# Minibinder variants against toxin HigB-2

The target was toxin HigB-2 from Enterobacterales.

Target sequence: MEYLEFIETSVFTRECKKLLTDDEYKEFQSYLLTDPEAGAVIVGTGGCRKIRWAKQDTGKSSGVRAIYYYYSTAGKLYLLLLYSKSEKDSLTNAEKAQLKAVVAGFKE

Starting binder sequence: ELILDENGIYKISDDIYVKVYFDEDDNDYVGVYFKITDDGKVKILEKVEMDGDEVTEEEAIEYVKEFEDYARR

All structures, and all verdicts on whether an edit strengthened, weakened or preserved binding, were computed rather than measured.

## The acidic residues, fourth strand and second helix

The predicted grip of the variant combining D23F, D26N, E46F and D51N loosened drastically. In the starting design, which remained the current lead, these binder residues formed salt bridges with the target: Asp23 with Arg52, Asp26 with Lys50, Arg52 and Arg65, Glu46 with Arg49, and Asp51 with Lys50. The variant could not be placed reliably on the target. Removing so much negative charge opposite a basic surface was a plausible cause, but no single edit could be blamed.

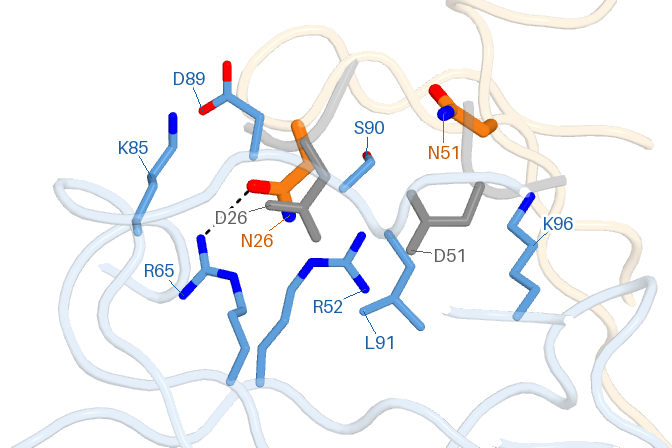
D26N and D51N are shown with target residues including Arg52, Arg65, Leu91 and Lys96, with old side chains in gray, new ones in orange and the target's residues in blue. The close-ups each come from a single predicted structure, whose polar contacts are dashed; the discussion ignores those that don't recur across predictions.

Upon A71K, the complex was predicted to form about as readily as before, and the edit was not kept. Neither alanine nor lysine at this site in the binder's second helix made lasting contact with the target. Elsewhere, binder Glu46 lost its packing against target Val41.

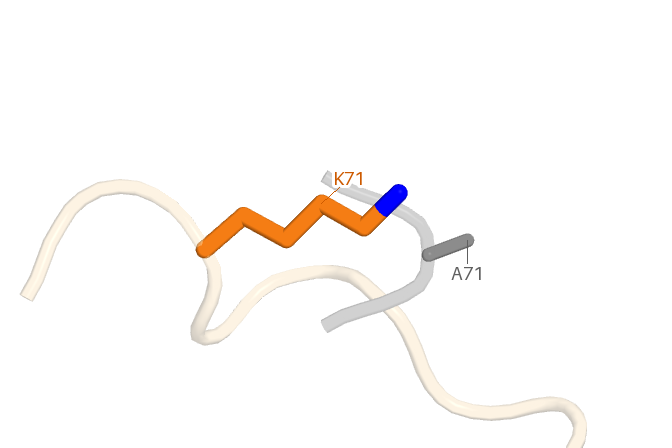
A71K is shown with the old binder laid onto the new pose and no target residue close enough to be drawn.

Set against the current lead, the E46F variant was indistinguishable in predicted binding and was not adopted. Phenylalanine in the binder's fourth strand still lay against target Val41 but could not form the salt bridge to Arg49. Binder Asp51 lost contacts with target Lys50, Ser90 and Leu91, while Glu49 gained packing against target Ile42 and Lys50, and Glu54 a hydrogen bond to target Asn93. The Arg49 salt bridge thus appeared dispensable.

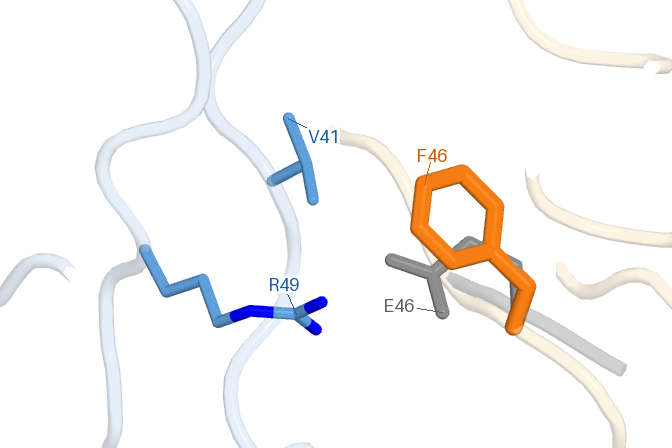
E46F is shown with target Val41 and Arg49.

With D23H, E46L, K47R and E49S together, the modelled grip neither tightened nor loosened, and the current lead stood. Binder His23 no longer engaged target Arg52, Leu46 kept only the Val41 contact, and Ser49 gave up the salt bridges to Lys50 and Arg52 while touching Ile42. However, binder Arg47 and Ser49 preserved the backbone hydrogen bonds to target Val41 and Val43. Such strand pairing uses main-chain atoms, which may explain why these side chains could be exchanged.

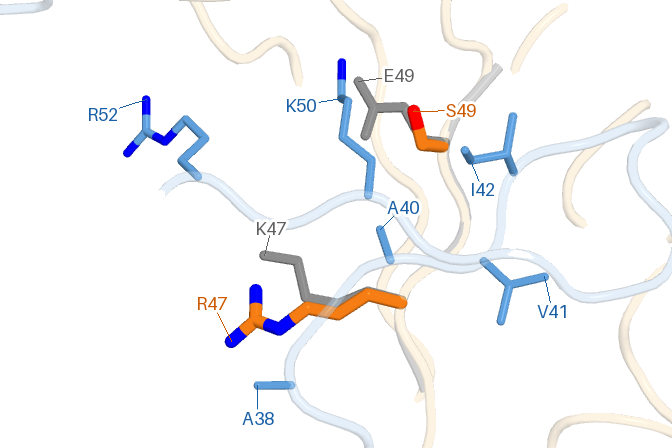
E49S and K47R are shown with target Ala40, Val41, Ile42, Lys50 and Arg52.

Upon E49Q, the complex was expected to form just as readily, and the edit was left behind. Binder Gln49 kept the strand pairing and traded its salt bridges for hydrogen bonds to the backbone of target Ala40 and Lys50. Binder Asp26 and Asp28 also lost their salt bridges to Lys50, while Met50 and Asp51 gained backbone hydrogen bonds with target Lys96 and Leu91, respectively. The new neutral contacts may have offset the lost ionic ones.

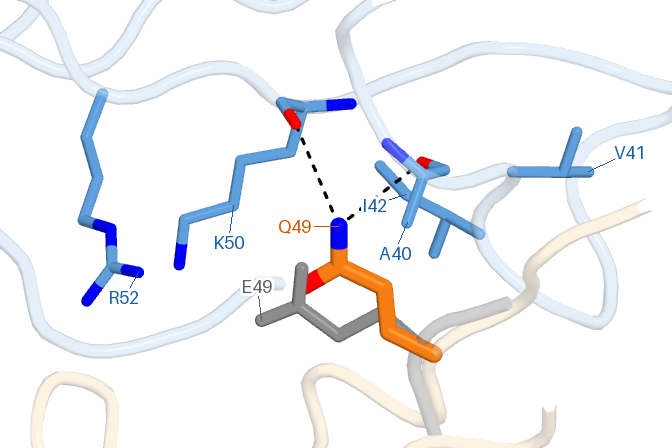
E49Q is shown with target Ala40, Val41, Ile42, Lys50 and Arg52.

## The fourth strand and neighboring loops

The D53I variant matched the current lead in computed binding and was not retained. In the loop after the binder's fourth strand, Asp53 had only grazed target Ser90, and Ile53 merely brushed Asn93 and Lys96. The position seemed too peripheral for a hydrophobic side chain to bury much surface.

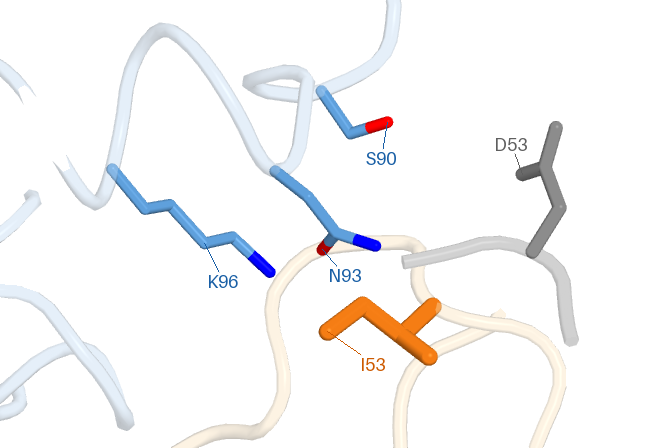
D53I is shown with target Ser90, Asn93 and Lys96.

The predicted grip of the D23P, D26E, E49F and F67W variant loosened sharply, and it was discarded. Binder Asp23, Asp26 and Glu49 had all formed salt bridges with target Arg52, and Phe67 had rested against target Val41. No dependable bound structure emerged for comparison. Proline might have distorted the binder's second strand, or the larger aromatic groups might have crowded the interface, but these possibilities could not be separated.

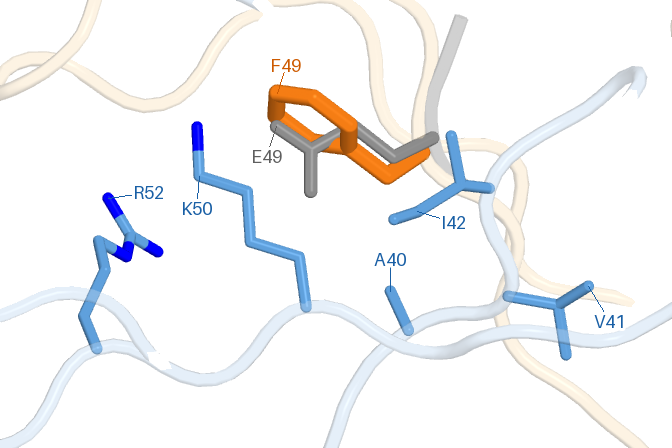
E49F is shown with target Ala40, Val41, Ile42, Lys50 and Arg52.

Upon D23R, E49K, D51N and D53N, the complex was predicted to form far less readily, so the current lead was unchanged. Here too, the binding mode was uncertain. The edits removed acidic groups and put positive charges at binder positions 23 and 49, which had paired with target Arg52. Because histidine and serine had been tolerated there, repulsion was a reasonable inference, although the asparagines may also have contributed.

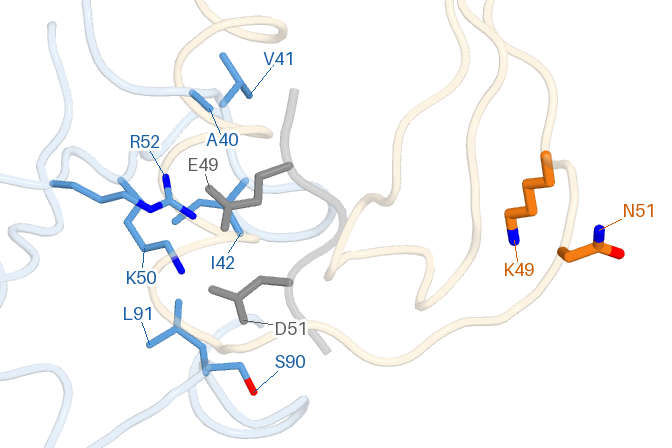
D51N and E49K are shown with target Val41, Lys50, Arg52, Ser90 and Leu91, with the variant laid onto the earlier design's pose.

Compared with the current lead, the E46D variant was superior in predicted binding and took its place. The shorter binder Asp46 kept the salt bridge to target Arg49 but no longer lay against Val41. Binder Lys47 gained a hydrogen bond to the backbone of target Ala38, Glu49 met target Ile42, and Glu54 bonded to target Asn93, while Asp51 lost bonds to target Lys50, Leu91 and Lys96. The strand may have settled differently, but similar shifts had accompanied E46F without benefit, so the contacts did not fully explain the gain.

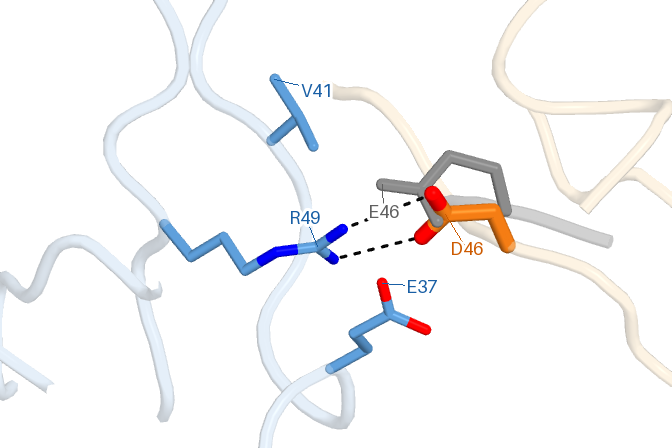
E46D is shown with target Glu37, Val41 and Arg49.

The modelled grip of the variant carrying D25E, D28F, D46E and Y63H loosened, and it was set aside. Binder Glu25 kept its backbone hydrogen bond to target Lys85 and added salt bridges to Arg52 and Arg65. Binder Phe28 replaced a salt bridge to target Lys50 with packing, and His63 lost the contact that Tyr63 had made with target Val43. D46E restored the Val41 contact but reversed the preceding favorable edit, which could account for some of the decline.

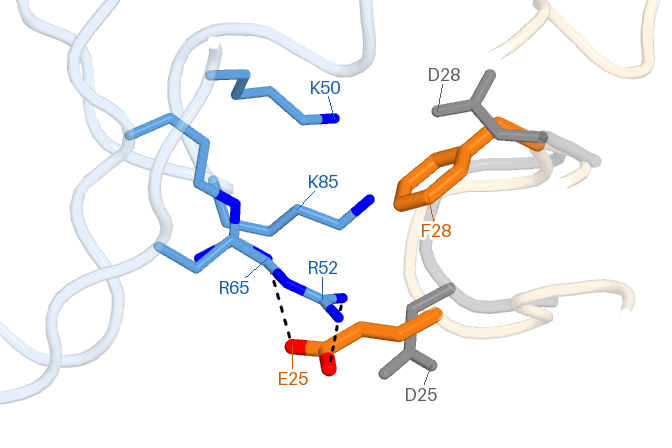
D25E and D28F are shown with target Lys50, Arg52, Arg65 and Lys85.

## The valine patch and the interface periphery

Upon Y33Q, V48L, V64A and A71K, the complex was predicted to form more readily, and this variant became the current lead. Binder Val48 had only skimmed target Ala40 and Val41, whereas the longer Leu48 nestled against Val41 and Val43. Binder Lys71 now reached Val41 as well, despite lying near the like-charged target Arg49. Positions 33 and 64 made no persistent target contact before or after.

Elsewhere, binder Arg73 gained backbone hydrogen bonds with target Gly44 and Gly46, and Asp26 a salt bridge with target Lys85. Fuller coverage of the valines and the new loop pairing plausibly helped. Credit could not be assigned to one edit, and A71K alone had been neutral in the starting design.

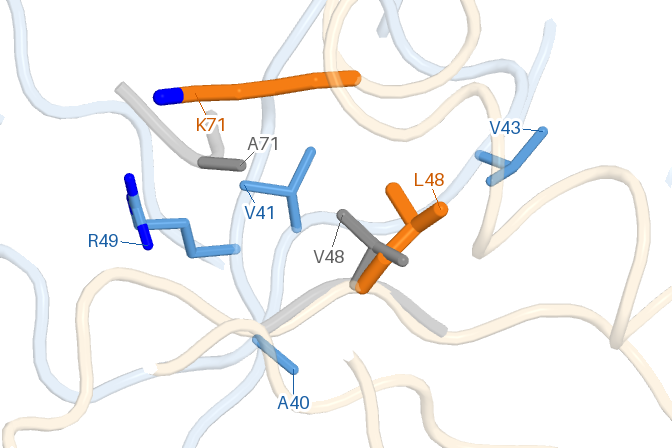
V48L and A71K are shown with target Ala40, Val41, Val43 and Arg49.

The I12L variant could not be distinguished from the current lead in predicted binding and was not kept. This conservative exchange in the binder's first strand engaged no target residue in either form. Binder Glu54 gained some packing against target Asn93.

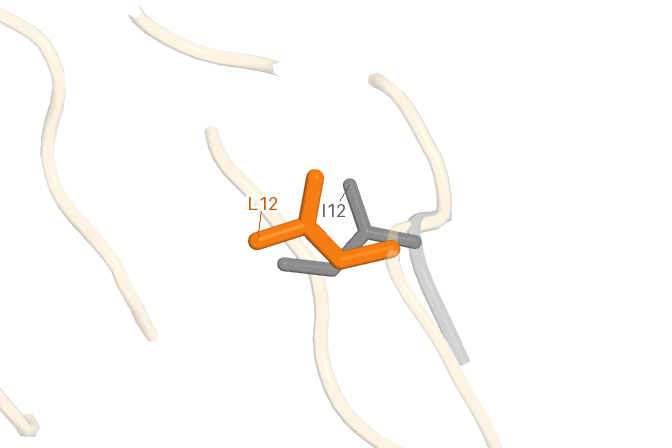
I12L is shown with no target residue close enough to be drawn.

The computed grip of the T56S variant neither tightened nor loosened, and threonine was retained. The edit removed a methyl group from a binder loop residue that had no regular contact with the target. A new contact between binder Asp25 and target Ser61 brought no evident benefit.

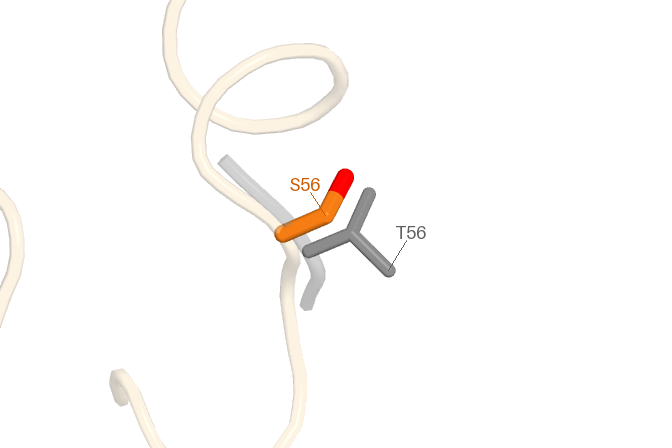
T56S is shown with no target residue near enough to appear.

Upon E54D, the complex was expected to form as readily as with the current lead, which stayed in place. Like glutamate, binder Asp54 formed a hydrogen bond to target Asn93 and a salt bridge to Lys96. The loop apparently accommodated either length of acidic side chain.

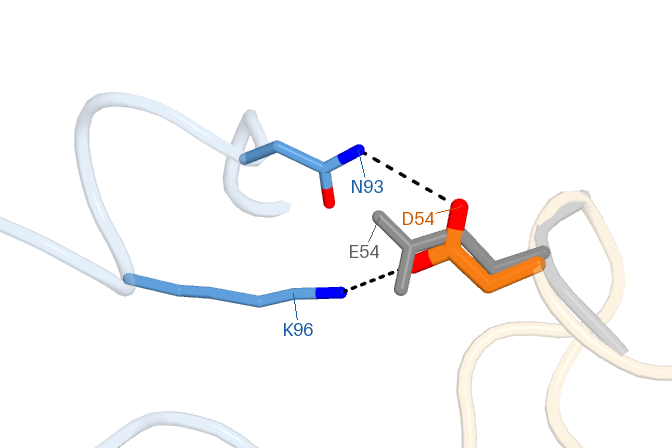
E54D is shown with target Asn93 and Lys96.

Against the current lead, the L48W variant was inferior in predicted binding and was dropped. Binder Trp48 still covered target Val41 and Val43, and Lys71 gained a salt bridge to target Glu37. However, binder Arg73 lost its backbone hydrogen bonds to target Gly44 and Gly46. The bulky indole may have displaced the binder's C-terminal end from this loop.

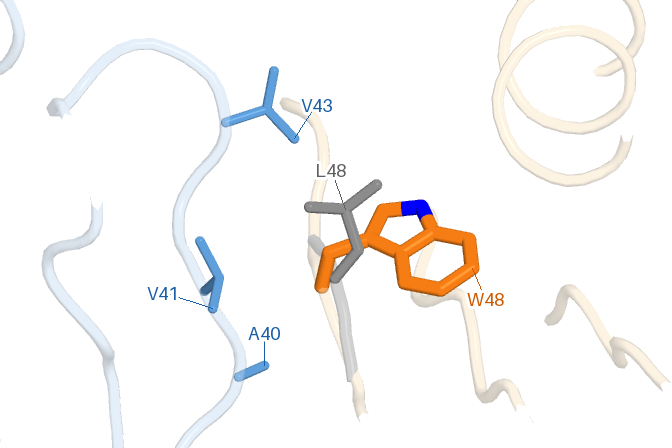
L48W is shown with target Ala40, Val41 and Val43.

The predicted grip of the Y63I variant tightened, and the edit was carried forward. In the current lead, Tyr63 in the binder's first helix no longer contacted the target consistently, and Ile63 made only glancing contact with target Val43. Binder Glu49 regained packing against target Ala40, while Asp26 lost its salt bridge to target Lys85. A compact nonpolar side chain might fit better beside the valine, but these small changes did not clearly explain the result.

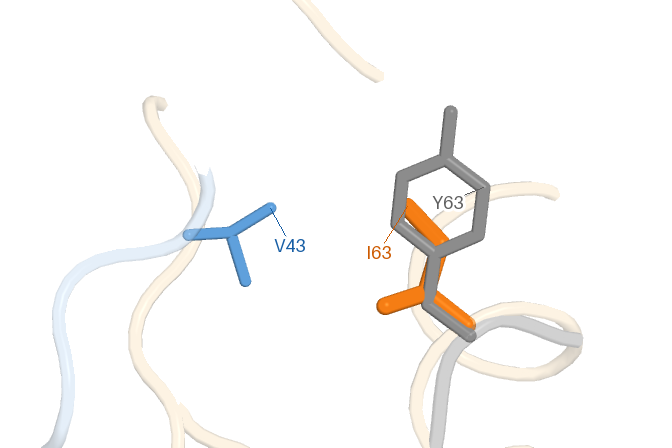
Y63I is shown with target Val43.

## The complete interface

The best design carried Y33Q, E46D, V48L, Y63I, V64A and A71K. It was predicted to bind far better than the starting design, and its interface was modelled with confidence.

Final binder sequence: ELILDENGIYKISDDIYVKVYFDEDDNDYVGVQFKITDDGKVKILDKLEMDGDEVTEEEAIEIAKEFEDYKRR

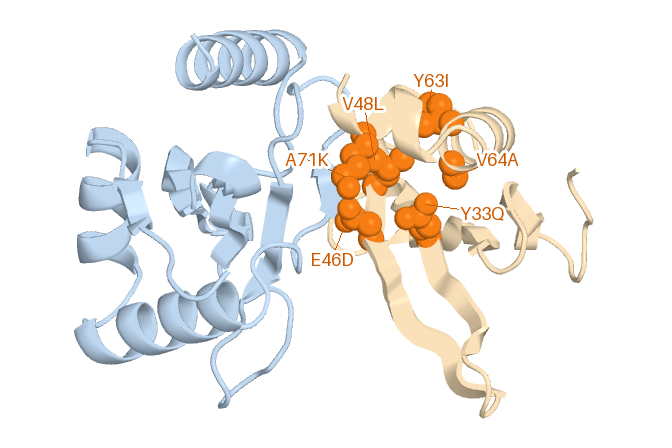
The whole final complex is shown with the target in pale blue, the binder in pale orange and the side chains that differ from the start as orange spheres.

The predictions favored a binder whose fourth strand paired with target Val41 and Val43 through the backbone of positions 47 and 49, where some side-chain variation was tolerated. Binder Leu48, Met50, Tyr70 and the side chain of Lys71 covered those valines, and the backbone of Arg73 bonded to the target loop from Gly44 to Gly46. Leucine was preferred to tryptophan at position 48, isoleucine to tyrosine at 63, and aspartate to glutamate at 46, opposite target Arg49.

Around this core, the predictions favored acidic side chains. Binder Asp23, Asp25, Asp26, Asp28 and Glu49 faced target Lys50, Arg52 and Arg65, while Asp51 and an acid at position 54 met target Lys96. Several of these salt bridges could be lost without a predicted penalty. The changes to avoid were excess bulk at position 48 and, more tentatively because they were tried only in combinations, broad removal of the acids, positive charges facing target Arg52, and proline at position 23 together with larger aromatic residues at 49 and 67.